The target was an inositolphosphotransferase Aur1/Ipt1 domain-containing protein from Frankiaceae.

Target sequence, possibly a single domain: MTAPTAGPTRVGVHIAEDIDYYASPLGDPEIVAEERRHFADGTWTAYLLCTVVECPHCGHHYTTDALAGVVVETTSLVDAIVWADDPSLADADDYLHEQIRDLIDTEQANPTPPTEWVPLPVP

Starting nanobody, numbered sequentially along the chain: QVQLVESGGGLVQPGGSLRLSCAASGSTSYIPKMGWYRQAPGEQRESVASMNGAGLALYADSVKGRFTISRDNAKNTVALQMNSLKPEDTAVYYCHAISSERGRYSEYWGQGTQVTVSS

All structures and effects came from computational modelling and scoring of the interface, not from experiments.

Trial 1 was S50R+G53I, both in CDR2. Binder S50 had grazed target I31, and G53 had grazed target Y95. Computed binding went down. The complex could not be modelled reliably; one or both larger side chains may have crowded the interface.

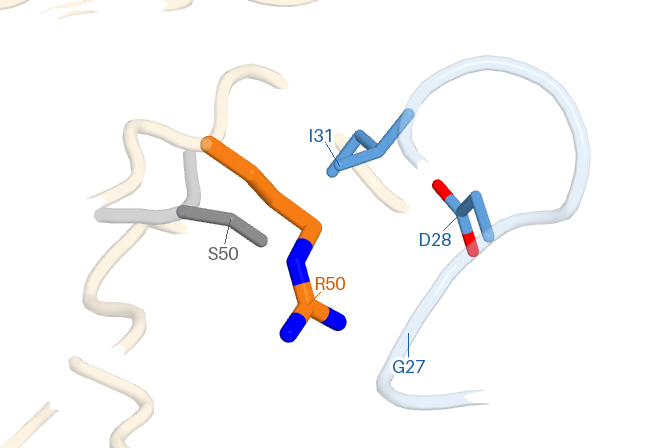
S50R beside target G27, D28 and I31, with the old side chain gray, the new one orange and target residues blue. The close-ups each come from a single predicted structure, whose polar contacts are dashed; the text goes by what most predictions agree on, which may be fewer bonds.

Trial 2 made M51W at a CDR2 position that had no lasting contact with the target. The variant underperformed in silico and had no dependable binding mode. Contacts did not explain this, though tryptophan may have disturbed the loop itself.

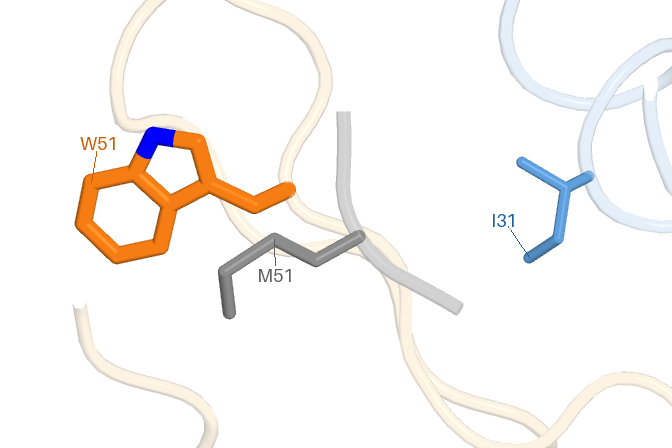
M51W near target I31.

Trial 3 combined G53W+L58Y in CDR2. Binder G53 had skimmed target Y95, while L58 had rested against target I31 on a helix. Predicted affinity was lower. The binder's placement became uncertain, and the effects of the two aromatic rings could not be separated.

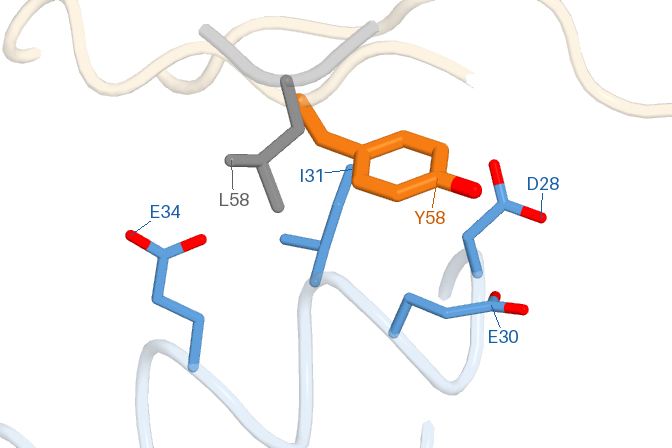
L58Y with target D28, E30, I31 and E34.

Trial 4 was Y105K in CDR3. The tyrosine had hydrogen-bonded to target D18 and the G69 backbone, and lain against target Y21, A68 and G69. The variant was inferior by the score. No reliable complex emerged, suggesting that a positive charge near target D18 could not replace the ring and its hydrogen bonds.

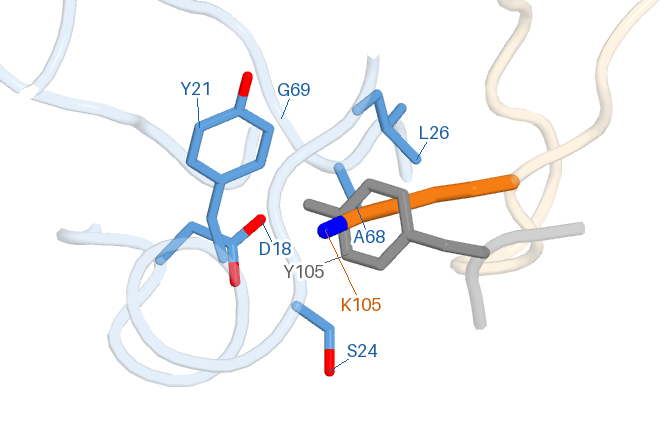
Y105K among target D18, Y21, S24, L26, A68 and G69.

Trial 5 tested G53Y alone, at the glycine that brushed target Y95. Computed binding fell sharply, leaving no trustworthy model. This baseline probably lacked room for a ring there, or relied on glycine's backbone flexibility.

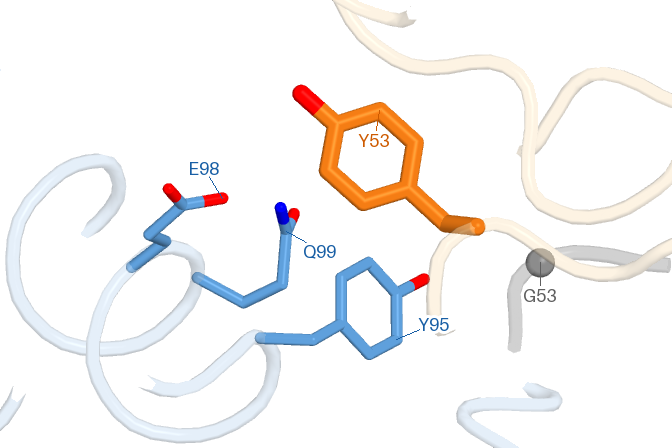
G53Y near target Y95, E98 and Q99.

Trial 6, Y105N, replaced the binder tyrosine that bridged target D18, Y21, A68 and G69. Predicted affinity was much lower, and the binding mode was unresolved. Asparagine can form hydrogen bonds, but it likely lacked the reach and flat surface needed here.

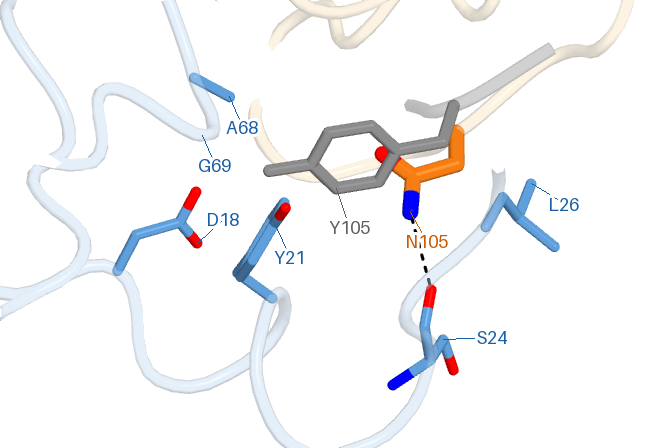
Y105N among target D18, Y21, S24, L26, A68 and G69.

Trial 7 was K33I+G53V+L56N. In CDR1, K33 had formed a salt bridge with target E35 and a hydrogen bond to the target L26 backbone. In CDR2, G53 had grazed target Y95 and L56 had leaned on target W44. The variant underperformed badly in silico and could not be placed with confidence. Lost charge, lost hydrophobic surface and crowding at binder position 53 were all plausible causes.

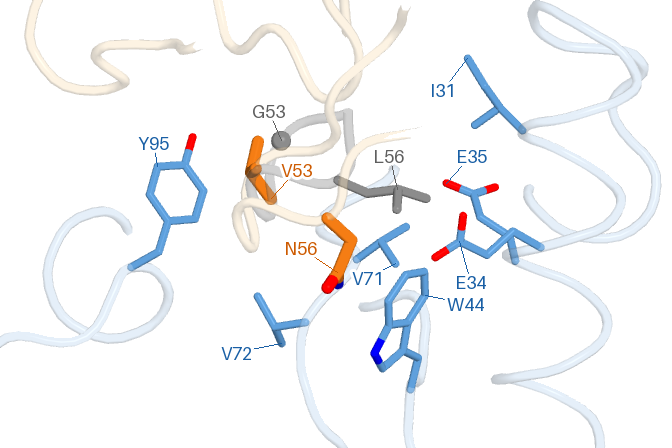
L56N and G53V with target I31, E34, E35, W44, V71, V72 and Y95.

Trial 8 made L58G+I98V. Binder L58 had contacted target I31, and I98 in CDR3 had contacted target L26. The variant was superior by the score and became the baseline. G58 only skimmed target I31, V98 kept the contact with target L26, and binder Y105 gained one with target D20. The smaller side chains may have let the binder settle differently, but neither was tested alone.

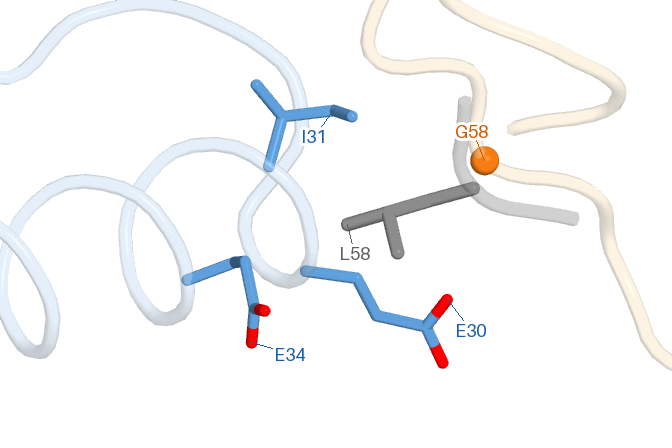
L58G beside target E30, I31 and E34.

Trial 9 was G53R, at a glycine whose backbone now hydrogen-bonded to target Y95. Computed binding went down steeply. No credible complex was found; with the neighboring residues as they stood, arginine perhaps could not fit without upsetting that bond.

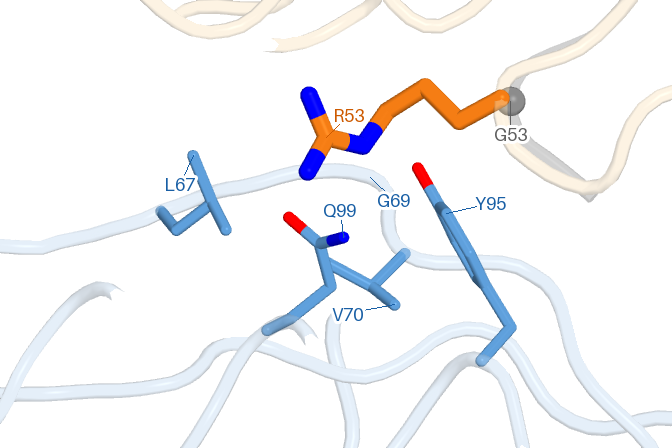
G53R laid onto the baseline's pose, with target L67, G69, V70, Y95 and Q99.

Trial 10 made Y30S in CDR1, where the tyrosine had nestled against target L67, V70 and Y95. The variant was far inferior by the score, with no settled binding mode. Serine probably left this largely hydrophobic patch uncovered, with nothing in this baseline to compensate.

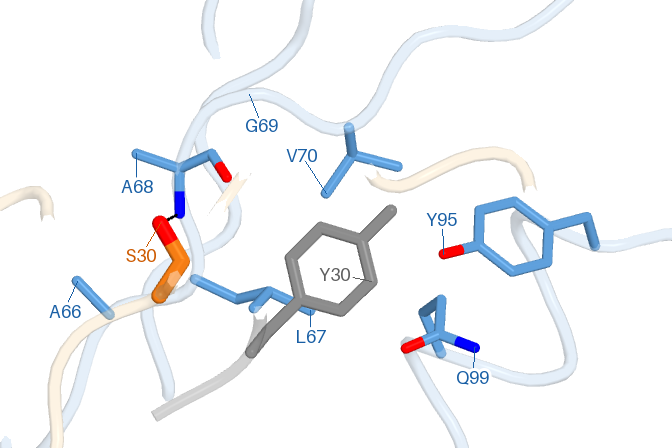
Y30S with target A66, L67, A68, G69, V70, Y95 and Q99.

Trial 11 combined A54L+G103S+Y105F. Binder A54 in CDR2 had grazed target V71 and Y95, and G103 in CDR3 had grazed target D20. Binder Y105 had hydrogen-bonded to target D18 and G69 and contacted target D20, Y21 and S24. Predicted affinity was far lower, and the model was unreliable. Loss of the tyrosine hydroxyl was one candidate explanation, but the other substitutions could have contributed.

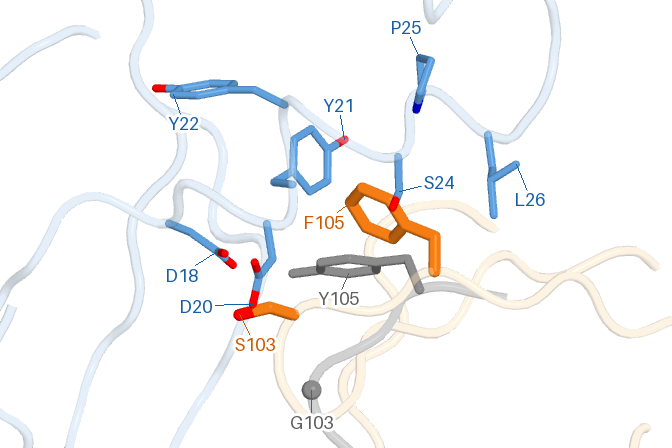
Y105F and G103S laid onto the baseline's pose, near target D18, D20, Y21 and S24.

Trial 12 was L56Y+S100P+Y105V. Binder L56 had sat against target I31, E34 and W44, S100 in CDR3 had brushed target A68, and Y105 had engaged target D18, D20, Y21, S24 and G69. Computed binding dropped greatly. No dependable complex remained. Removing the tyrosine likely hurt, although proline could also have distorted CDR3 and Y56 could have crowded the target.

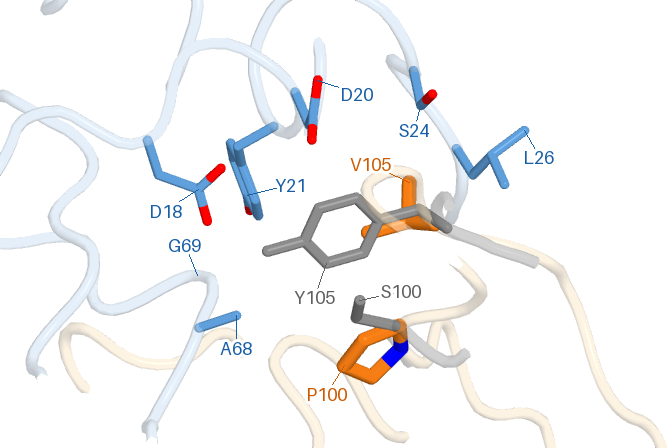
Y105V and S100P laid onto the baseline's pose, near target D18, Y21, A68 and G69.

Trial 13 joined Y30S+G53R+G58Y. Binder Y30 had covered target L67, V70 and Y95, the G53 backbone had bonded to target Y95, and G58 had skimmed target I31. The variant outperformed the baseline in silico and replaced it. S30 contacted target L67 and hydrogen-bonded to the A68 backbone. R53 lay against target Y95 and hydrogen-bonded to it, while Y58 met target E30 and I31. Binder P32 also gained contact with target Y21, and A54 with target W44.

Y30S and G53R had each lowered computed binding sharply on their own. Since both the old tyrosine and the new arginine contacted target Y95, shrinking one position may have made room for the other. The contribution of Y58 was not isolated.

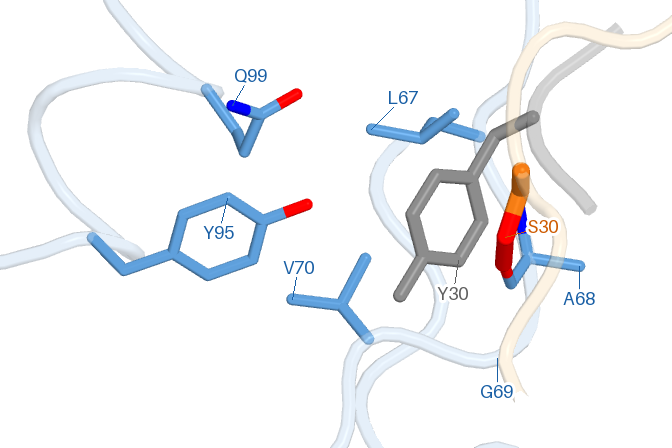
Y30S with target L67, A68, G69, V70, Y95 and Q99.

Trial 14 was S29F+S30R+R53G. In CDR1, S29 had grazed target L67, and S30 had contacted it and bonded to the target A68 backbone. Binder R53 had engaged target Y95. The variant was markedly inferior by the score and could not be positioned reliably. It probably undid the pairing of a small residue 30 with a long residue 53, though F29 may also have interfered.

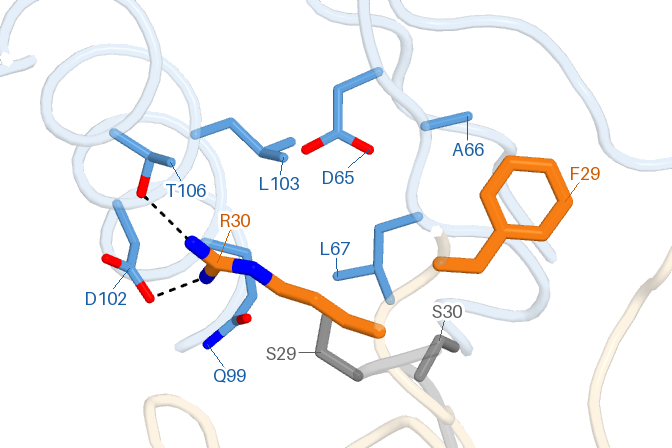
S30R and S29F near target D65, A66, L67 and Q99.

Trial 15 made A54M, where the alanine had contacted target W44. Predicted affinity was higher, and the substitution was carried forward. M54 reached target W44, V71 and V72, so its flexible, nonpolar chain likely filled space over these strand residues. Binder R53 traded its hydrogen bond with target Y95 for one with the V71 backbone, and binder P32 lost contact with target G69.

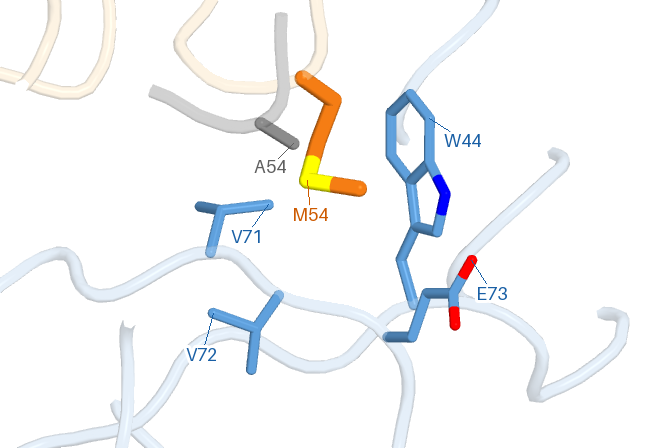
A54M with target W44, V71, V72 and E73.

Trial 16 combined M54F+L56Y. Binder M54 had covered target W44, V71 and V72, and L56 had covered target I31, E34 and W44. Computed binding went down substantially, with no convincing complex. One or both rigid rings may have fitted poorly around target W44.

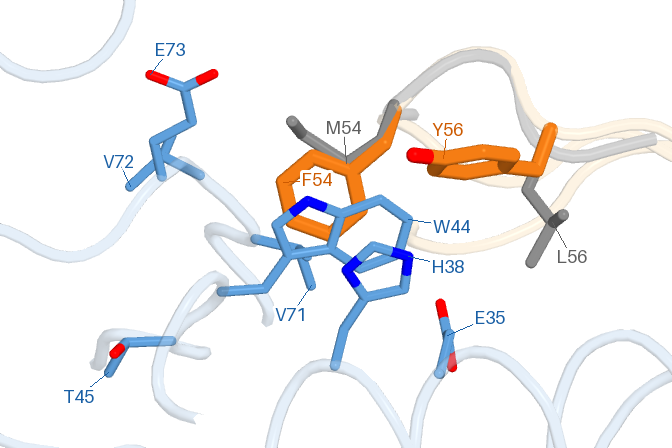
M54F and L56Y laid onto the baseline's pose, near target E35, H38, W44, V71 and V72.

Trial 17 was A57M, at a CDR2 alanine that grazed target I31. Predicted affinity was essentially unchanged, and the baseline was kept. M57 likewise only brushed target I31, although binder N52 gained contact with that residue. The extra length apparently found little to bind.

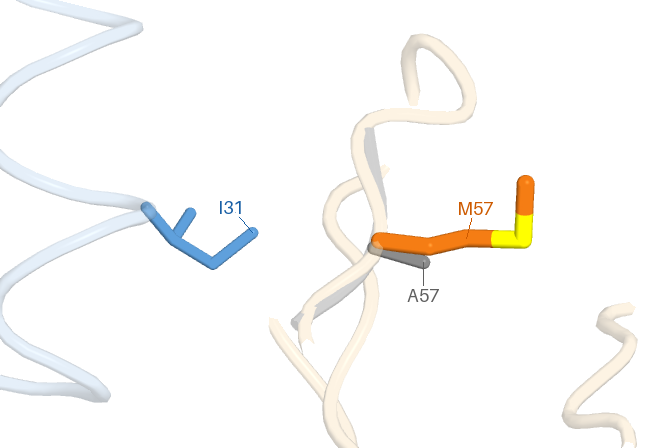
A57M near target I31.

The best design came from trial 15 and differed from the start by Y30S+G53R+A54M+L58Y+I98V. It was far superior to the start by the score, and its interface was predicted with moderate confidence.

Final sequence: QVQLVESGGGLVQPGGSLRLSCAASGSTSSIPKMGWYRQAPGEQRESVASMNRMGLAYYADSVKGRFTISRDNAKNTVALQMNSLKPEDTAVYYCHAVSSERGRYSEYWGQGTQVTVSS

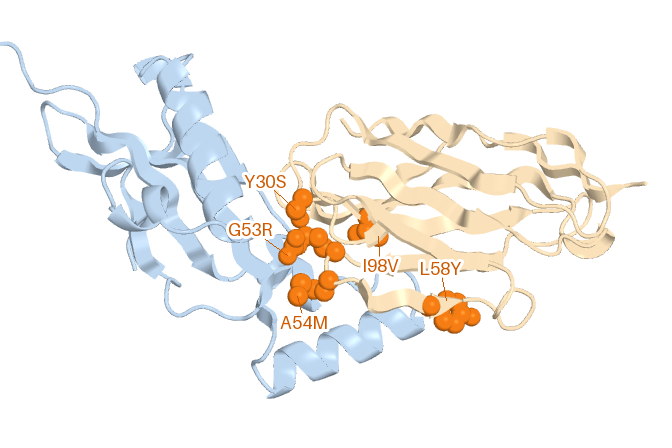
The final complex, with the target pale blue, the binder pale orange and side chains that differ from the start as orange spheres.

The predictions favored tyrosine at binder position 105, with its ring against target D20, Y21 and S24 and hydrogen bonds to target D18 and the G69 backbone. They also favored a small polar S30 bonding to the backbone of target A68 and G69, together with a long R53 against target Y95 and bonded to the V71 backbone. These two were beneficial only in a combination that included Y58, which lay over target E30 and I31. At binder position 54, flexible, hydrophobic methionine suited target W44, V71 and V72.

The modelled interface also relied on L56 between target I31 and W44, V98 against target L26, and K33 paired with target E35, although none of these positions was varied alone. Binder N52 and framework S47 added hydrogen bonds to target E35 and D28, respectively. The predictions argued against replacing Y105, introducing tryptophan at 51, enlarging 53 while Y30 remained, shrinking 30 on its own, or placing aromatic rings at both 54 and 56.